# Shaping a minibinder against a DinB family protein

How does a small helical protein fit a surface that mixes charge with exposed aromatic rings? This site on a DinB family protein from Intrasporangiaceae presents aspartates, histidines, a tyrosine and a tryptophan across helices and loops. Covering nonpolar surface is generally favorable, but polar groups stripped of water need new partners.

Target sequence: MATVSDILLDALDRVRETVHGLLDDTPADRLAEPPAEGANTVAWLVWHLTRVLDTHVADAFDRDVVWTTGGWYERFDLPFPASAHGYGMSYEDVLAVRPSAQDLRGYFEATYELVADALRGVTERDLDRVVDDSWDPPVTLAVRLVSALNDATQHVGQASYAAGVLARG

Starting binder, 67 residues: MTKKQRYKAAAKYAGAQLAKKYGLSSLEAYELARSGLADYIEGKITDEELERRKKDPDLFYELAKKN

In silico complex, binder last:
């Protein structure tokens, strides 16, 4: 009796639970602290996974990106353009992602609302809809959603690892 | 086509080129292409310039690596 929507929402909610745990347990002044020289930070990893979810789900469902329309780019006060998403980012730019815990949580929650709302409407019929026909085979909604949730899961796992290193050091 | 539609289509096209050339995932490639073409949605370049830029994946890859 589980639907496609139920499965996708469960995967999203597991990411959300882990993000909340990280933000509850990591001291605010350590969120942007790298666990080792050259390593990504908890703040950057949570920001990055949120940017990926925001951008790709907004695109797949023809919604506005929360990062800009929700005013979060302005709140984060970053030294790079609103278009940045984290892929290929220099270590200097990684270290520059220093939001408050409140802003980091707020952006994630606003993105969660967008994604959860979009996923509630997904049916089996929607899964074969093409969202990017520049590929062979074309990227379907199913592939895009799995890719986006998998990306978020991997990065929140990396953030959990980083937090664990910080806690022991 | 609307401006948003042109932007997304150009980013999808450019992303496929980036992925082919540099071995990137579809998520990574599309994100880089959206960043590389952002001047268009910000109103800084024309439709014609968008069409030219989308065909130059080296522009996007260098921007993503740093600059």

All structures and effects on binding here come from computation, not measurement. Each variant is compared with the baseline, the best design up to that point.

## The tryptophan and its neighboring loop residues

S26H is predicted to boost binding greatly. On binder helix 2, serine touches only target W135, whereas histidine also reaches V139 and V143. The ring probably covers more of this nonpolar patch, and H26 enters the baseline.

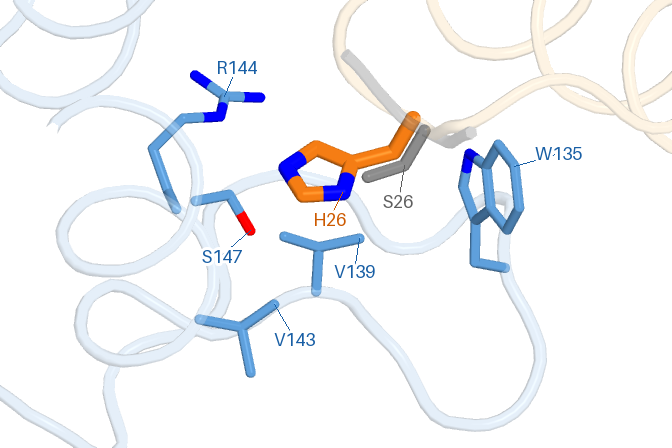
S26H beside target W135, V139 and V143, with the old side chain gray, the new one orange and target residues blue. In every panel, a dashed line is a polar contact in that particular model; the text follows the consensus of the predictions, so the two can differ.

K12Y comes out far behind in the prediction. The helix 1 lysine forms a salt bridge with target D59, hydrogen-bonds to the V131 backbone and rests against D132. With tyrosine, the binder cannot be placed reliably, perhaps because the bulky ring fits this acidic spot poorly.

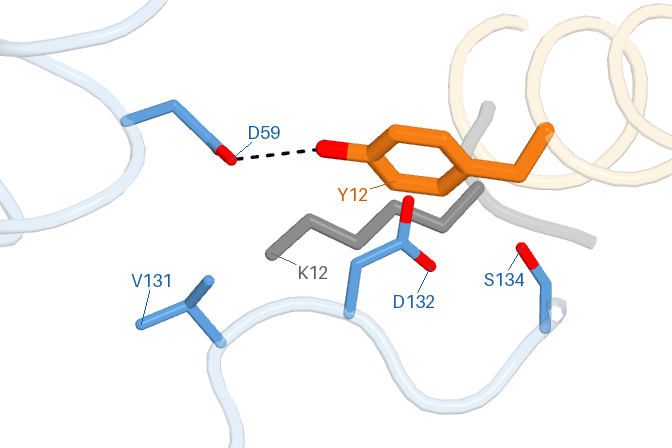
K12Y near target D59, V131 and D132.

## The surface around target H56

A16Q+L27M is far inferior by the score. In the baseline, binder A16 lies against target S134 and W135, while binder L27 fits among target H56, S147 and D151. The variant yields no dependable model of the complex, and neither swap can be blamed alone.

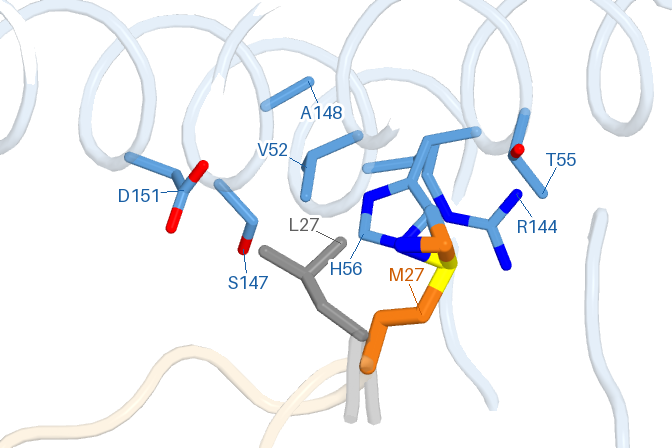
L27M among target H56, S147 and D151.

K12H+E31M comes out ahead in the prediction, and both swaps are kept. Histidine trades the salt bridge with target D59 for a hydrogen bond. On helix 2, methionine retains glutamate's packing against target T55, H56, H85 and Y87 and adds R51 and V52. A flexible, uncharged chain may be easier to bury here than a carboxylate, though the two contributions are not separated.

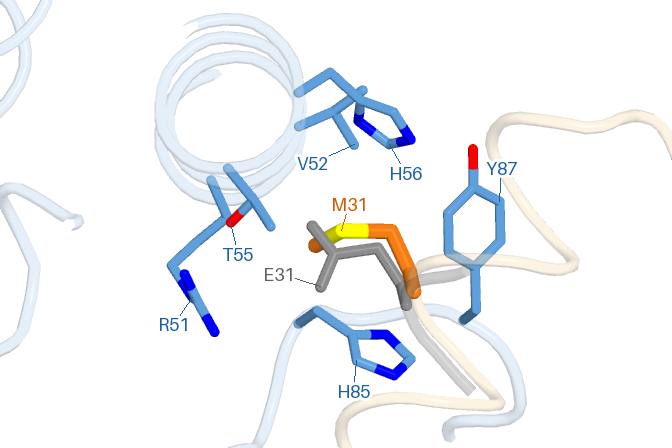
E31M with target R51, V52, T55, H56, H85 and Y87.

L27H+R34L is predicted to be very harmful. Binder L27 ordinarily meets target H56, S147, A148 and D151, and binder R34 leans on target T55. No trustworthy arrangement emerges after the swaps. A polar ring may suit the leucine's niche badly, but losing arginine could also matter.

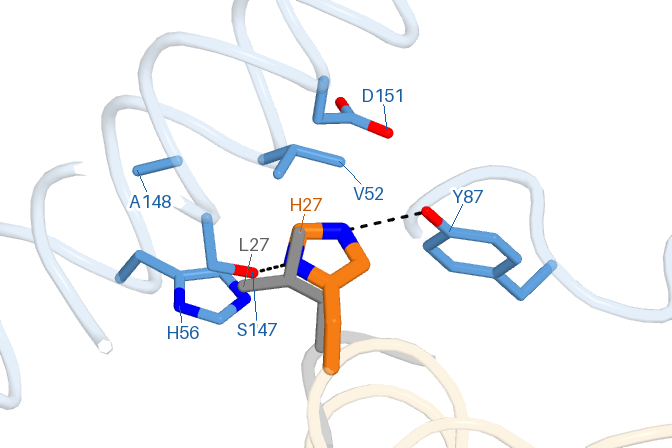
L27H near target H56, S147, A148 and D151.

A16F+M31N is predicted to diminish binding sharply. The binder's placement becomes uncertain, so explanations are tentative. Phenylalanine might crowd target S134 and W135, while short, polar asparagine probably cannot reproduce methionine's broad packing.

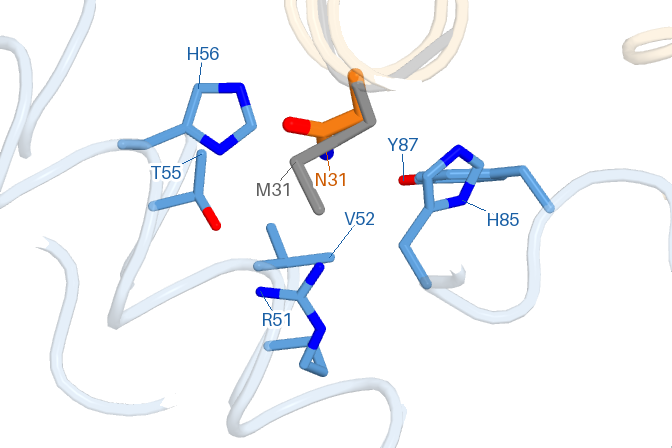
M31N, with the variant laid onto the baseline pose, amid target V52, H56, H85 and Y87.

## The acidic edge and the adjoining pockets

H12N+S35D is about level by the score, so the baseline stands. Asparagine hydrogen-bonds to the target's V131 backbone instead of D59. Aspartate keeps serine's bond to target H85 and adds another to S83. Elsewhere, binder H26 gains bonds to target R144 and S147, but binder K8 loses its salt bridge to target D59. These changes may offset each other.

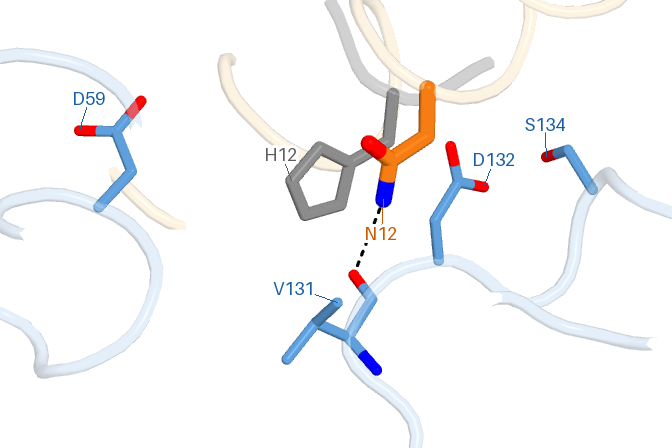
H12N beside target D59, V131 and D132.

K8Y+S35T is inferior by the score. On helix 1, K8 pairs with target D59 and D62, whereas tyrosine merely rests against D59. Threonine preserves the contacts with target S83 and H85, making the lost positive charge the likelier cause.

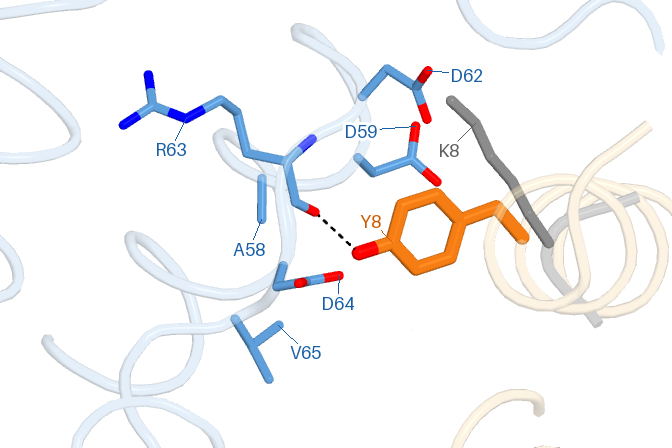
K8Y facing target D59, D62 and D64.

K8Y+L27A comes out behind in the prediction. The lysine's salt bridges disappear again, and alanine only grazes target H56, Y87 and S147, leaving leucine's niche underfilled. Either loss could contribute, and a new salt bridge from binder K4 to target D62 apparently does not compensate.

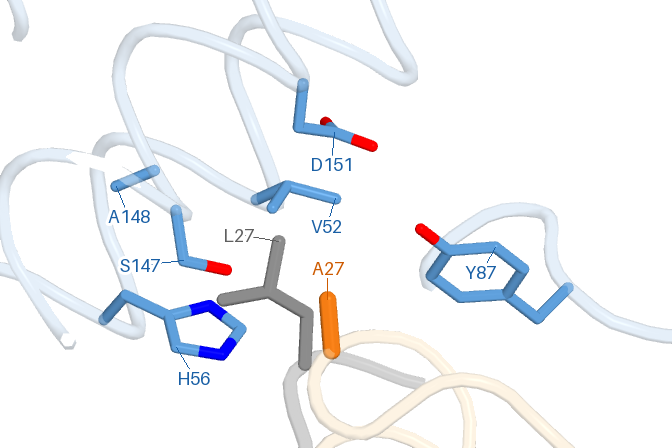
L27A near target H56, Y87 and S147.

M31Y is predicted to diminish binding greatly. Tyrosine hydrogen-bonds to target H56 and the V52 backbone but gives up contact with R51. Meanwhile, binder L27 loses its backbone bond to target H56 and its contact with S147, and binder K8 loses its bridge to target D59. The rigid ring seems to gain its bonds at the expense of the wider fit.

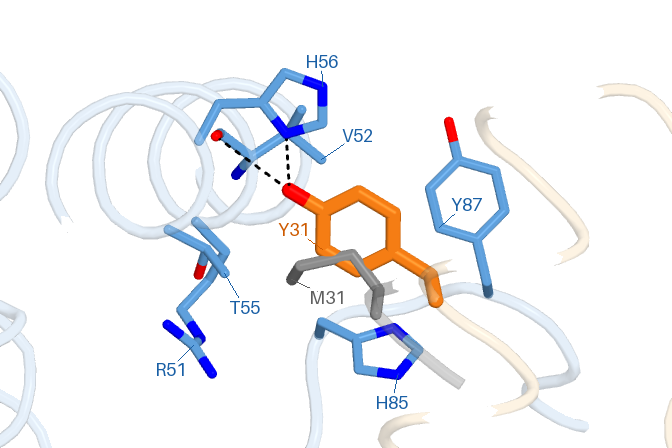
M31Y among target R51, V52, H56 and H85.

## The flanks at target W135 and Y87

A19G+F60V is superior by the score and becomes the baseline. On helix 1, glycine retains little of alanine's contact with target W135, while binder A29 now settles against that ring. Binder position 60, on helix 4, has no consistent target contact before or after. Subtle repacking is possible, but the contacts do not clearly explain the gain or identify the swap responsible.

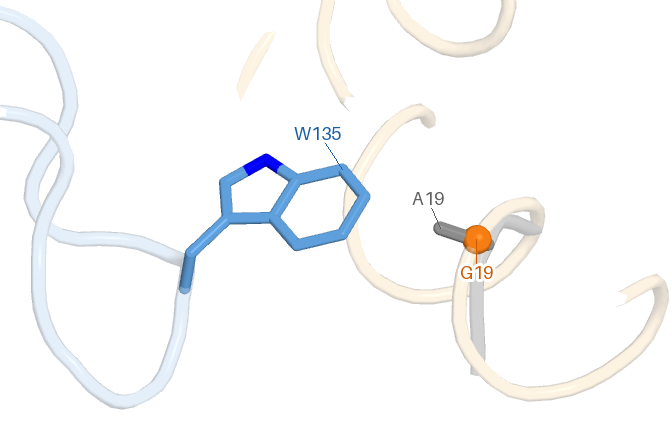
A19G beside target W135.

M31F is predicted to be harmful. Phenylalanine touches the same target residues as methionine, but the backbone hydrogen bond to H85 is lost. Binder L32 also parts from target H85 and Y87, and binder L27 from target A148. As with tyrosine, a ring here appears to unsettle its neighbors.

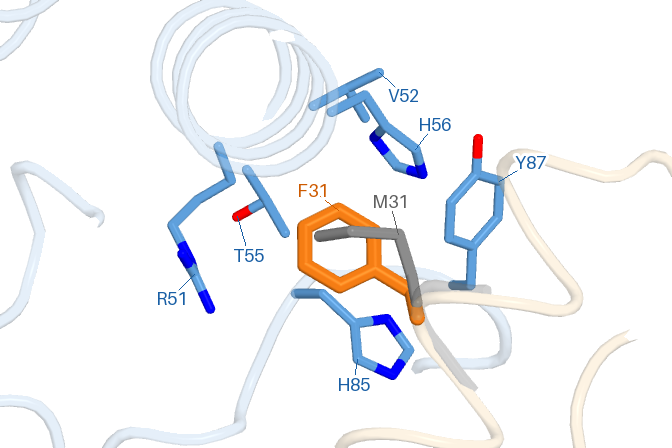
M31F with target T55, H56, H85 and Y87.

H26L+R34K leaves predicted binding essentially unchanged and is not adopted. Leucine covers target W135 and V139 as histidine does, suggesting that coverage matters more than a ring. Lysine stays against target T55 and adds a salt bridge to D59, but binder K8 loses its bridge, and binder H12 its hydrogen bond, to that same aspartate.

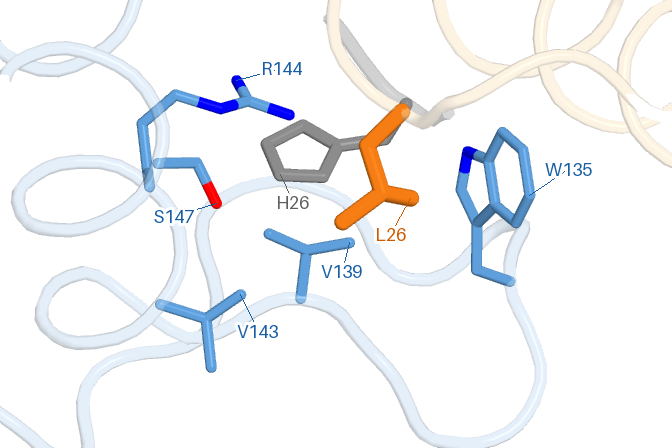
H26L near target W135, V139 and V143.

Y13Q is predicted to be harmless, though it offers no gain and tyrosine stays. Binder Y13 bonds to target S134 through its own backbone, while glutamine only brushes that serine. This contact probably contributes little.

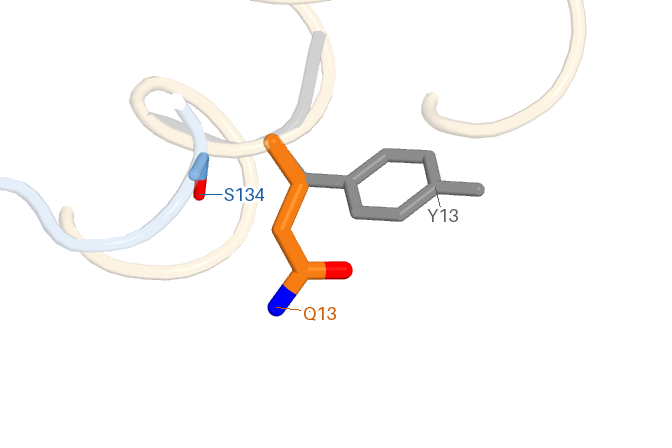
Y13Q next to target S134.

With A16Q+G19F, the design falls far behind in the prediction. Glutamine keeps alanine's contacts with target S134 and W135, and phenylalanine meets W135 more fully than glycine. However, binder H26 loses target V139, and binder L27 loses target A148 and its backbone bond to H56. Added bulk on helix 1 may shift helix 2 out of position.

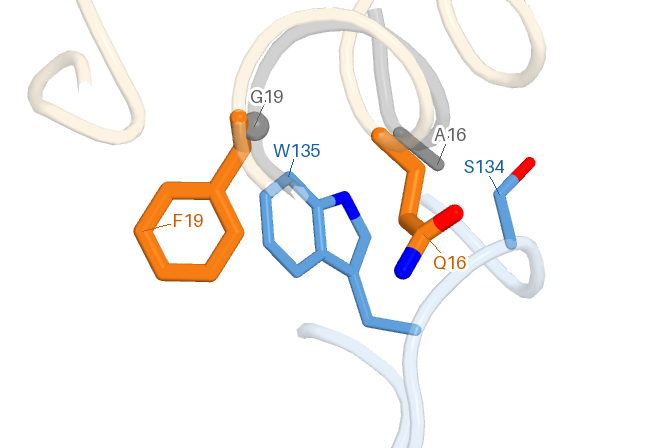
A16Q+G19F alongside target S134 and W135.

A16R+L27I roughly ties in the prediction, leaving the baseline in place. Arginine lies against target S134 and W135 as alanine does, so binder position 16 need not be small. Isoleucine preserves leucine's contacts except target D151, while binder H26 gains contact with target V143 and R144, possibly balancing that loss.

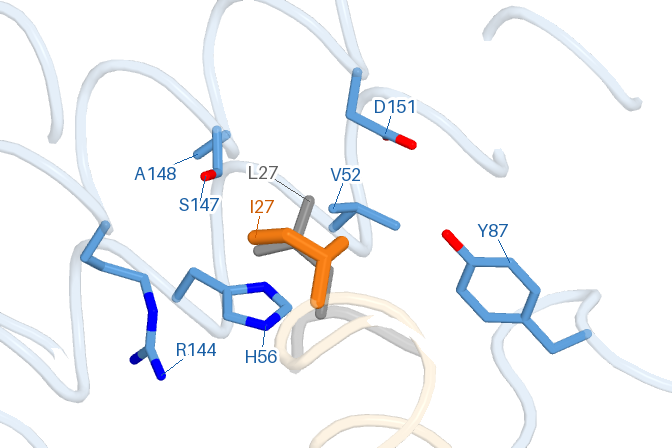
L27I among target H56, S147, A148 and D151.

## The interface as a whole

The best design of the series carries S26H+K12H+E31M+A19G+F60V. It is far superior to the starting design by the score, and its interface is modelled with confidence.

Final sequence: MTKKQRYKAAAHYAGAQLGKKYGLSHLEAYMLARSGLADYIEGKITDEELERRKKDPDLVYELAKKN

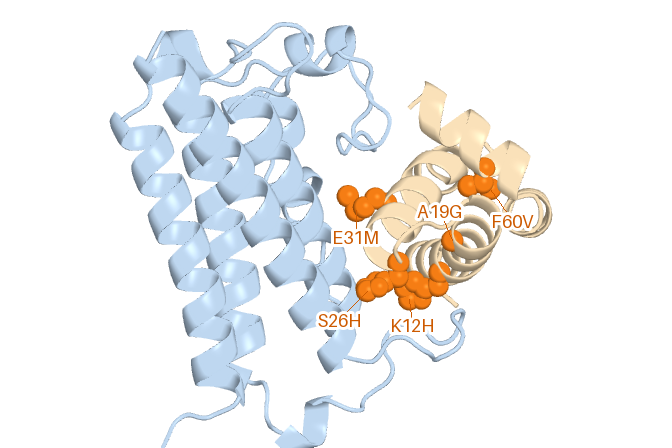
The final complex, with the target pale blue, the binder pale orange and side chains that differ from the start as orange spheres.

The predictions favor an interface centered on binder helix 2. Position 31 suits flexible, nonpolar methionine, spanning target V52, H56, H85 and Y87. Position 27 suits a branched aliphatic chain, leucine or apparently isoleucine, against target H56, S147 and A148. Position 26 does well with histidine or leucine, large enough to cover target W135 and V139. Binder Y30 hydrogen-bonds to target D59, although no variant tests its importance.

On helix 1, the predictions favor lysine at position 8, facing target D59 and D62, and a modest-sized hydrogen-bond donor such as histidine at position 12. Glycine at 19 is favored together with valine at 60. The clearest things to avoid are tyrosine at 12 and tyrosine or phenylalanine at 31. Paired swaps also warn, less directly, against removing the charge at 8, placing phenylalanine at 19, using glutamine or phenylalanine at 16, or giving up the branched chain at 27.